# Reading a minibinder interface on dihydrouracil dehydrogenase

The target is a bacterial dihydrouracil dehydrogenase (NAD(+)) from the Terrabacteria group, possibly just one domain of the enzyme. The site comprises a helix near its N-terminus, a neighboring strand and nearby loops.

Target sequence: MVEYITKEIKKKAAQPVSMKLTPNVTDITEIAKAAEAGGADALSLINTITGMRIDVKKRAFCVANKTGGLSGPAIKPVALRMVWQVCRAVNIPIIGMGGIQTAEDALEFIMAGAAAVAVGTANFRNPCAMPEIIGGLEKYMEENGIRDLKEIRGIVS

Starting binder, 63 residues: GRYSITESAKDTKDPEKAAKKLVKAFNDFMDAVGPKDVDYLEIDLDPETFTMIIELIDPDKQN

Here is the predicted structure of the unmutated complex.
């Protein structure tokens, strides 16, 4: 299914195609391999994790649909592990996302093998997050004599 | 700038027919939007629910 749909999308699209992968699967590497075999130009992961909250005083669900997407710093370890696994399973570029707030967070994803990172809606809590992350990456590179992040991409395997 | 469509094929109950329905929905979307050579596509496919979200992304977003 994933491979077939990806192939048909690539036949129709003139644009590059990034397949966004859900963490709510048993083996994300199987999905990643299928997308690569279908001709995806890049993969991005992870999308939100499904979760819930219950208000114990009201004895009710906190959200109308009972479940919702989890995001924020708490999901970073899950996202990082999945990115690391996918980077080992496929050869196309991986865009890492999930729980990134700092330059150190971004470096973890790059060292795991991500070609790029995406900072999601967590930016709404700190509108300066992207400039601070970029600045921190530049400082890390200067302090460690790194001219290109490719020098450390995937260094932890 | 985001153009998006969501399509579900859960009701077909045949995975092969569901996949073809999703591909048709994608093709119809691309025909309706027209050419945007500088954009890229982000496809969020959920194989469990047979749901596909298609987003056209501006190239000024850095990853």
């Amino acid at each position: 299914m994933v491979e077939y749909i990806t192939k048909e999308i690539k036949k129709k699209a003139a644009q590059p195609v990034s397949m966004k992968l859900t963490p709510n699967v048993t083996d994300i590497t199987e999905i990643a391999k299928a997308a690569e075999a279908g001709g995806a130009d890049a993969l991005s992961l992870i999308n939100t994790i499904t979760g819930m909250r219950i208000d114990v005083k009201k004895r009710a669900f906190c959200v109308a649909n009972k479940t919702g997407g989890l995001s924020g710093p708490a999901i970073k370890p899950v996202a990082l592990r999945m990115v690391w696994q996918v980077c080992r399973a496929v050869n196309i570029p991986i865009i890492g996302m999930g729980g990134i707030q700092t330059a150190e967070d971004a470096l973890e994803f790059i060292m795991a093998g991500a070609a790029a990172v995406a900072v999601g809606t967590a930016n709404f809590r700190n509108p300066c997050a992207m400039p601070e992350i970029i600045g921190g990456l530049e400082k890390y590179m200067e302090e460690n004599g790194i001219r290109d992040l490719k020098e450390i991409r995937g260094i932890v395997s | 700038g985001r153009y998006s469509i969501t399509e579900s094929a859960k009701d077909t109950k045949d995975p092969e027919k569901a996949a073809k329905k999703l591909v048709k929905a994608f093709n119809d979307f691309m025909d309706a939007v027209g050419p945007k050579d500088v954009d890229y596509l982000e496809i969020d496919l959920d194989p469990e629910t047979f749901t596909m979200i298609i987003e056209l992304i501006d190239p000024d977003k850095q990853n």

The binder's first helix lies against the target helix, and its second strand pairs with the target strand. Each variant is made from the running best, initially the starting design, and compared with it. All structures and binding effects here are inferred by computation, not observed in experiments.

## The strand pairing and the helix contacts

Binder L41, in the second strand, rests against target A13 and V17 and forms backbone hydrogen bonds with P16 and S18. What does L41->K do?

Prediction: The variant ranks worse, and the model cannot place it reliably on the target. A charged side chain probably suits this nonpolar patch poorly.

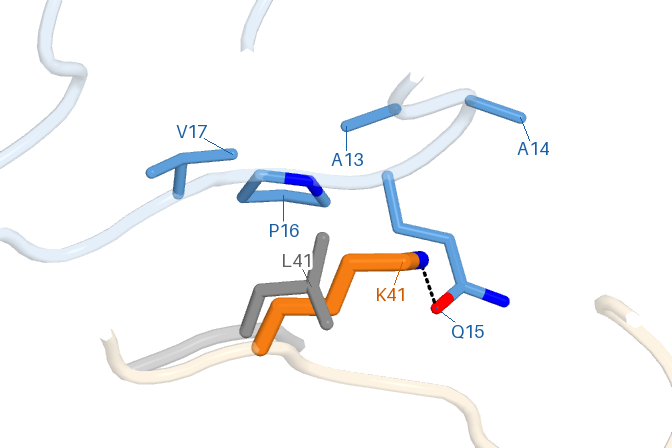
L41->K near target A13, Q15, P16 and V17, with the old side chain gray, the new one orange and target residues blue. The close-ups each come from a single predicted structure, whose polar contacts are dashed; some don't hold up in repeat predictions, and the text doesn't count them.

Binder F50, in the third strand, touches target M1. How does F50->Q fare?

Prediction: It ranks about level with the running best and is not kept. Glutamine still reaches M1, so an aromatic ring seems unnecessary here.

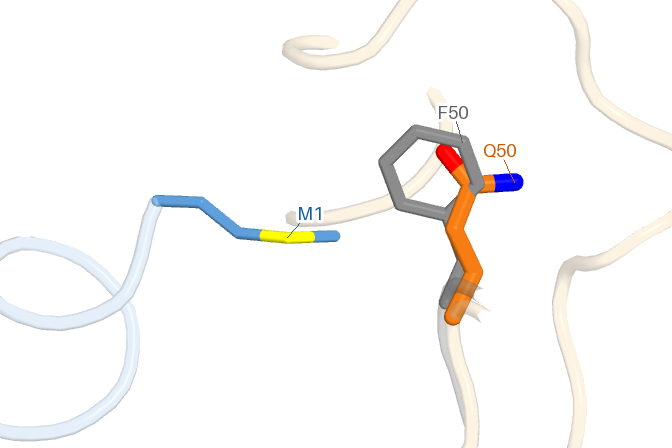
F50->Q beside target M1.

In the first helix, binder F26 lies against target I9 and K12. What follows from F26->H?

Prediction: The calculation disfavors it and finds no trustworthy bound arrangement. The smaller, more polar ring is probably a poor partner for isoleucine and the hydrocarbon stem of lysine.

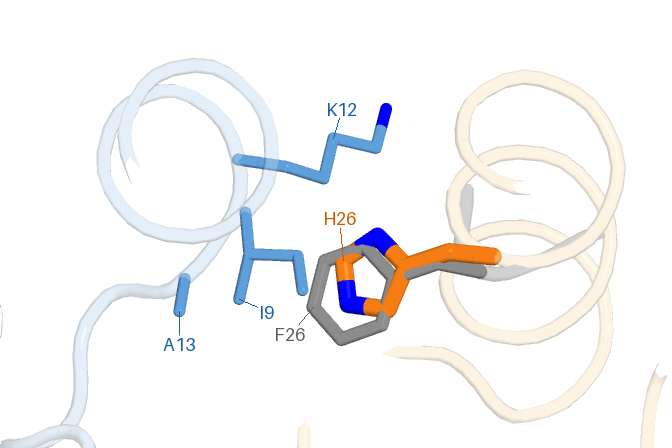
F26->H with target I9, K12 and A13.

Binder E42, in the second strand, lies along target K20, forms a salt bridge with it and hydrogen-bonds to target S44. What is the effect of E42->V?

Prediction: Predicted affinity rises, and this variant becomes the running best. Valine keeps the packing against K20 without either polar bond, while binder Y40 loses touch with target S18. Valine's preference for strands may outweigh those losses, since exposed salt bridges often contribute little.

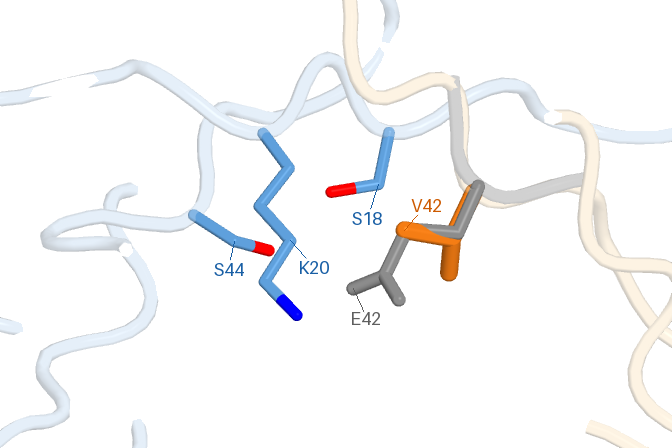
E42->V with target S18, K20 and S44.

Back at binder F50, which touches target M1, how does F50->L compare?

Prediction: It scores below the running best. Leucine still meets M1, but binder L45 loses target M19 and binder P47 loses target V2. Because glutamine is tolerated, shape may matter more here than hydrophobicity.

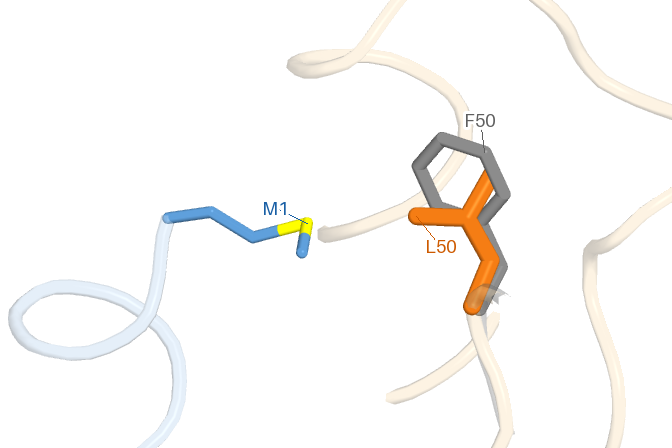
F50->L beside target M1.

## In and around the paired strand

The binder's own I5, in its first strand, has no lasting contact with the target. What happens with I5->M?

Prediction: The variant is expected to be a weaker binder. Methionine makes no lasting contact either, so the interface offers no explanation; an effect on the binder's fold is possible.

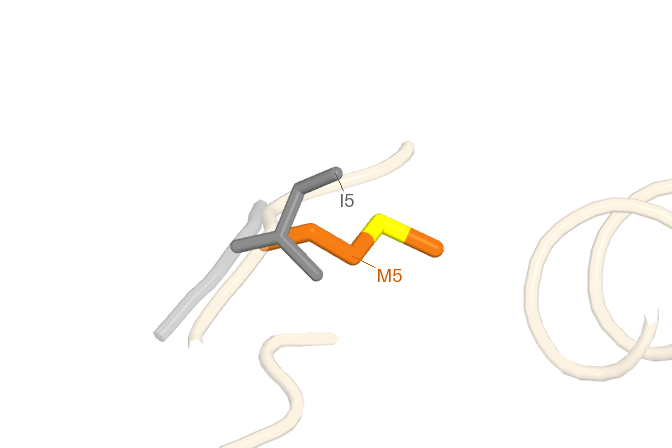
I5->M in the binder, with no target residue near enough to draw.

Binder L41 sits by target A13 and V17, its backbone bonded to P16 and S18. How does L41->F fare?

Prediction: Predicted affinity falls. Phenylalanine keeps these contacts and adds target Q15, but binder V38 loses its own contact with Q15. The ring may crowd its neighbor.

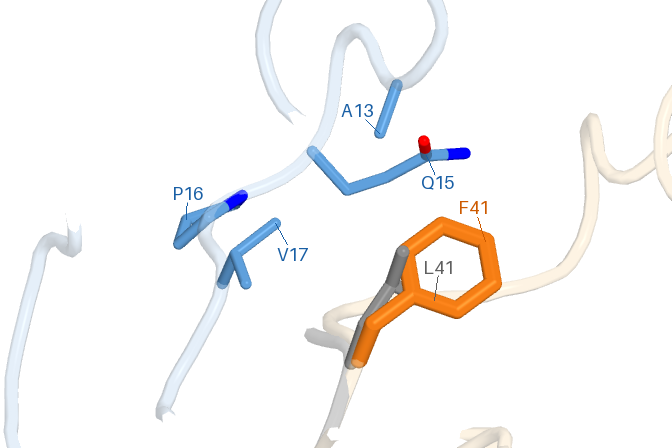
L41->F with target A13, Q15, P16 and V17.

Binder D58, in the third strand, makes no persistent target contact. What does D58->N bring?

Prediction: It ranks better and is carried forward with V42. Asparagine also stays clear of the target, but a salt bridge appears between binder E55 and target K20. Removing a negative charge may act indirectly, though the cause is uncertain.

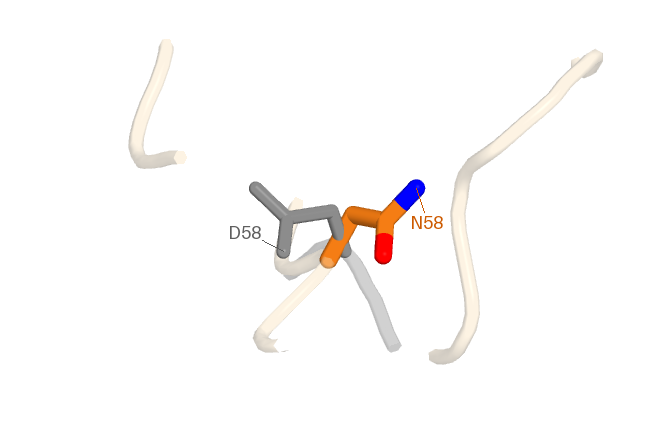
D58->N in the binder, with no target residue near enough to draw.

## The face of the first helix

Binder L22 only grazes target I5 in the running best. What is the result of L22->A?

Prediction: The variant ranks far worse. Alanine has no stable target contact, and binder L45 loses target V2. Despite its light contact, leucine probably supports the packing that positions the binder's helix and strands.

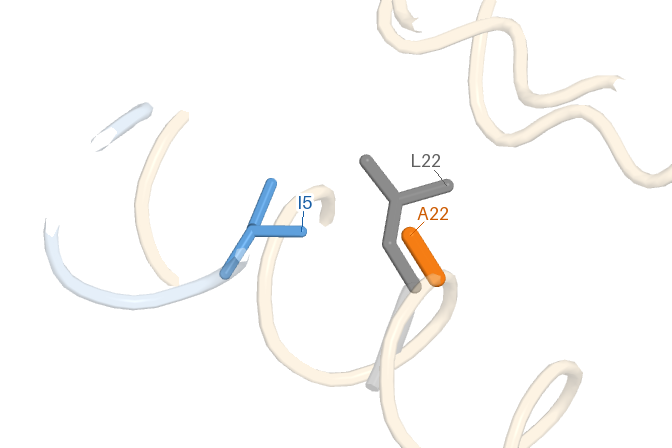
L22->A near target I5.

Binder F26 covers target I9 and K12. How does F26->L compare?

Prediction: The calculation disfavors it. Leucine retains I9 but not K12, and binder V23, M30 and L45 lose target Y4, K12 and M19, respectively. New contacts from binder V38 to target Q15, and from binder L41 to target A13 and Q15, do not compensate. Taken with the histidine variant, this suggests a need for a large nonpolar ring.

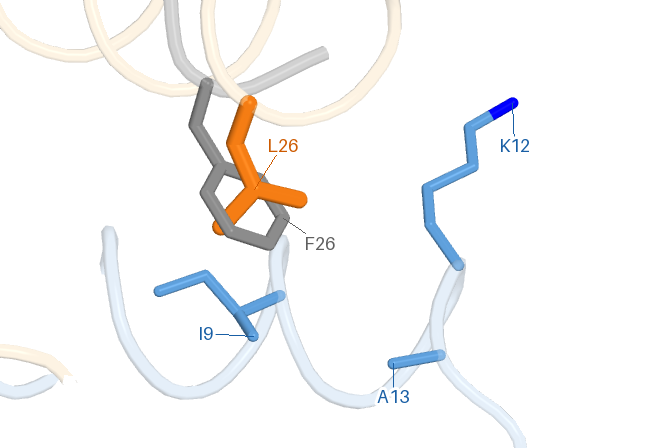
F26->L with target I9, K12 and A13.

## The second strand and the loop before it

Binder V42 lies against target K20. What does V42->D do?

Prediction: Predicted affinity drops. Aspartate forms a salt bridge with K20 and binder L41 gains target A13, but the bridge from binder E55 to K20 disappears. Both acids rank below valine here, suggesting that strand preference and nonpolar packing count for more than charge pairing.

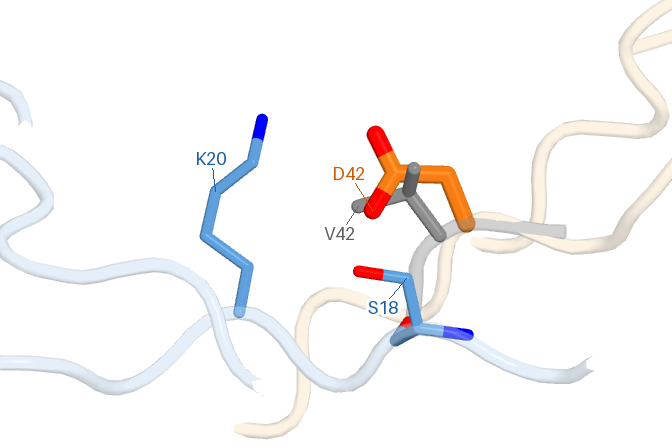
V42->D with target S18 and K20.

Binder V38, in the loop, rests on target Q15. How does V38->W fare?

Prediction: The ranking is essentially unchanged, and valine stays. Tryptophan only brushes Q15, and binder A19 loses target M1. The extra bulk appears to find no useful surface.

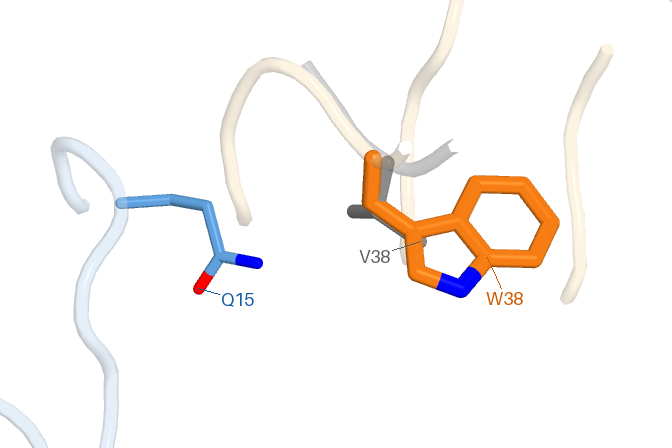
V38->W beside target Q15.

Binder I43 nestles against target I9 and M19, with backbone hydrogen bonds to S18 and K20. What follows from I43->F?

Prediction: It scores below the running best. Phenylalanine keeps these contacts and also reaches target T6, V17 and S18. Binder L41 trades target V17 for A13 and Q15, binder L45 trades target M19 for M1, and binder A19 loses M1. The ring seems too large to fit without displacing its neighbors.

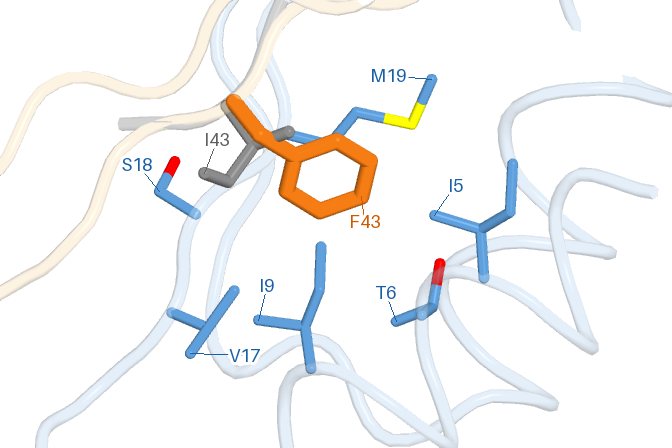
I43->F with target I5, T6, I9, V17, S18 and M19.

At the same binder I43, between target I9 and M19, what about I43->R?

Prediction: It ranks far worse, and no dependable complex emerges. Burying a long, charged side chain between nonpolar residues is likely to be costly.

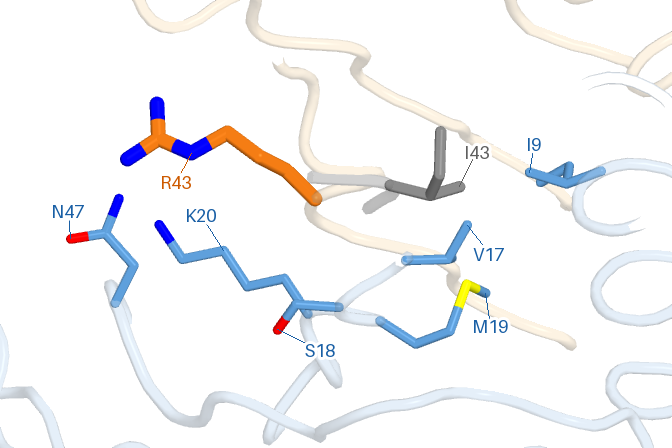
I43->R with target I9, V17, S18, M19, K20 and N47.

Binder V38 still contacts target Q15. What is the effect of V38->L?

Prediction: The variant is expected to be a much weaker binder. Leucine hardly meets Q15, binder A19 loses target M1, and the salt bridge from binder E55 to target K20 is gone. Size alone cannot be the reason, since tryptophan is tolerated, and the contacts do not clearly explain so large a drop.

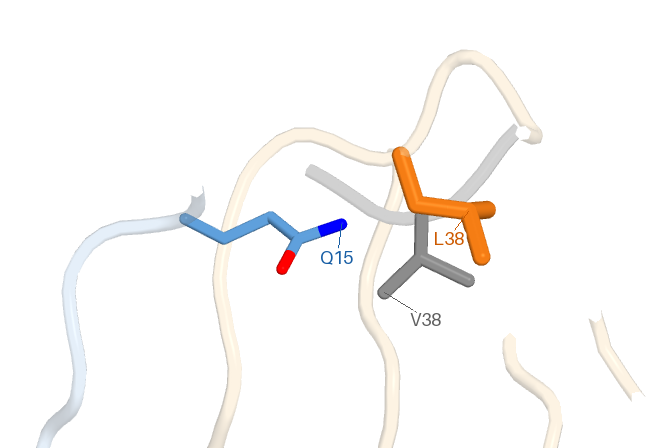
V38->L beside target Q15.

In the running best, binder L41 touches target V17 and keeps its backbone bonds to P16 and S18. How does L41->I compare?

Prediction: It ranks far better and becomes the running best. Isoleucine retains these contacts and adds target Q15, while binder V38 gains a backbone hydrogen bond to Q15. The bridge from binder E55 to target K20 is lost, so it appears dispensable. Unlike lysine, leucine or phenylalanine, isoleucine branches next to the backbone, which may steady the strand and seat the loop.

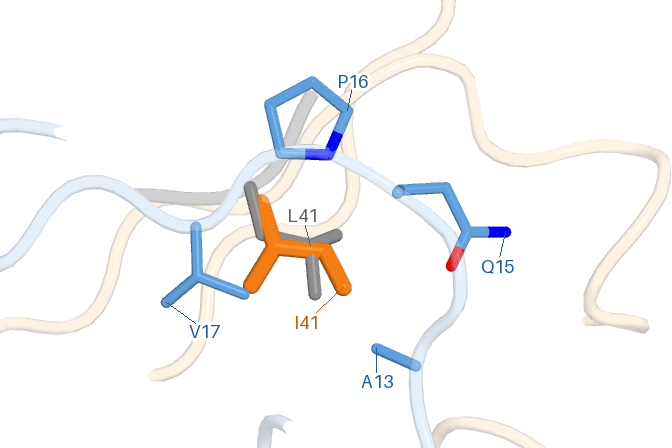
L41->I with target A13, Q15, P16 and V17.

## The whole interface

The best design overall carries L41->I, E42->V and D58->N. It ranks far better than the start, and its interface is modelled with confidence.

Final binder: GRYSITESAKDTKDPEKAAKKLVKAFNDFMDAVGPKDVDYIVIDLDPETFTMIIELINPDKQN

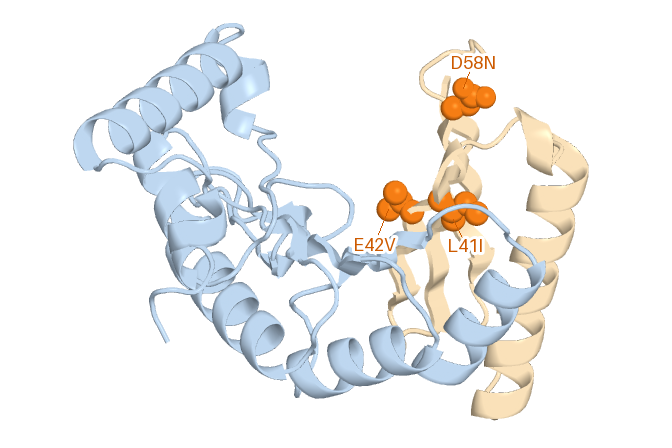
The final complex, with the target pale blue, the binder pale orange and side chains that differ from the start shown as orange spheres.

The predictions favor a binder that pairs its backbone with target P16, S18 and K20 through positions 41 and 43. Isoleucine is preferred at both, meeting target Q15 and V17 from position 41 and target I9 and M19 from position 43. Between them, valine at 42 outranks either acid.

Along the target helix, the calculation favors a large nonpolar ring at binder position 26, against target I9 and K12, and leucine over alanine at 22, beside target I5. Binder A19, V23, M30 and L45 add nonpolar contacts, and binder D31 forms a salt bridge with target K12, though these positions are untested. At the margins, valine suits binder position 38, and phenylalanine or glutamine suits 50. Away from the target, isoleucine at 5 and asparagine at 58 are preferred.

The predictions argue against positive charge or aromatic bulk at binder positions 41 and 43, histidine or leucine at 26, and leucine at 38 or 50. On this target, a close nonpolar fit around the paired strands appears more valuable than extra contacts or a salt bridge to its K20.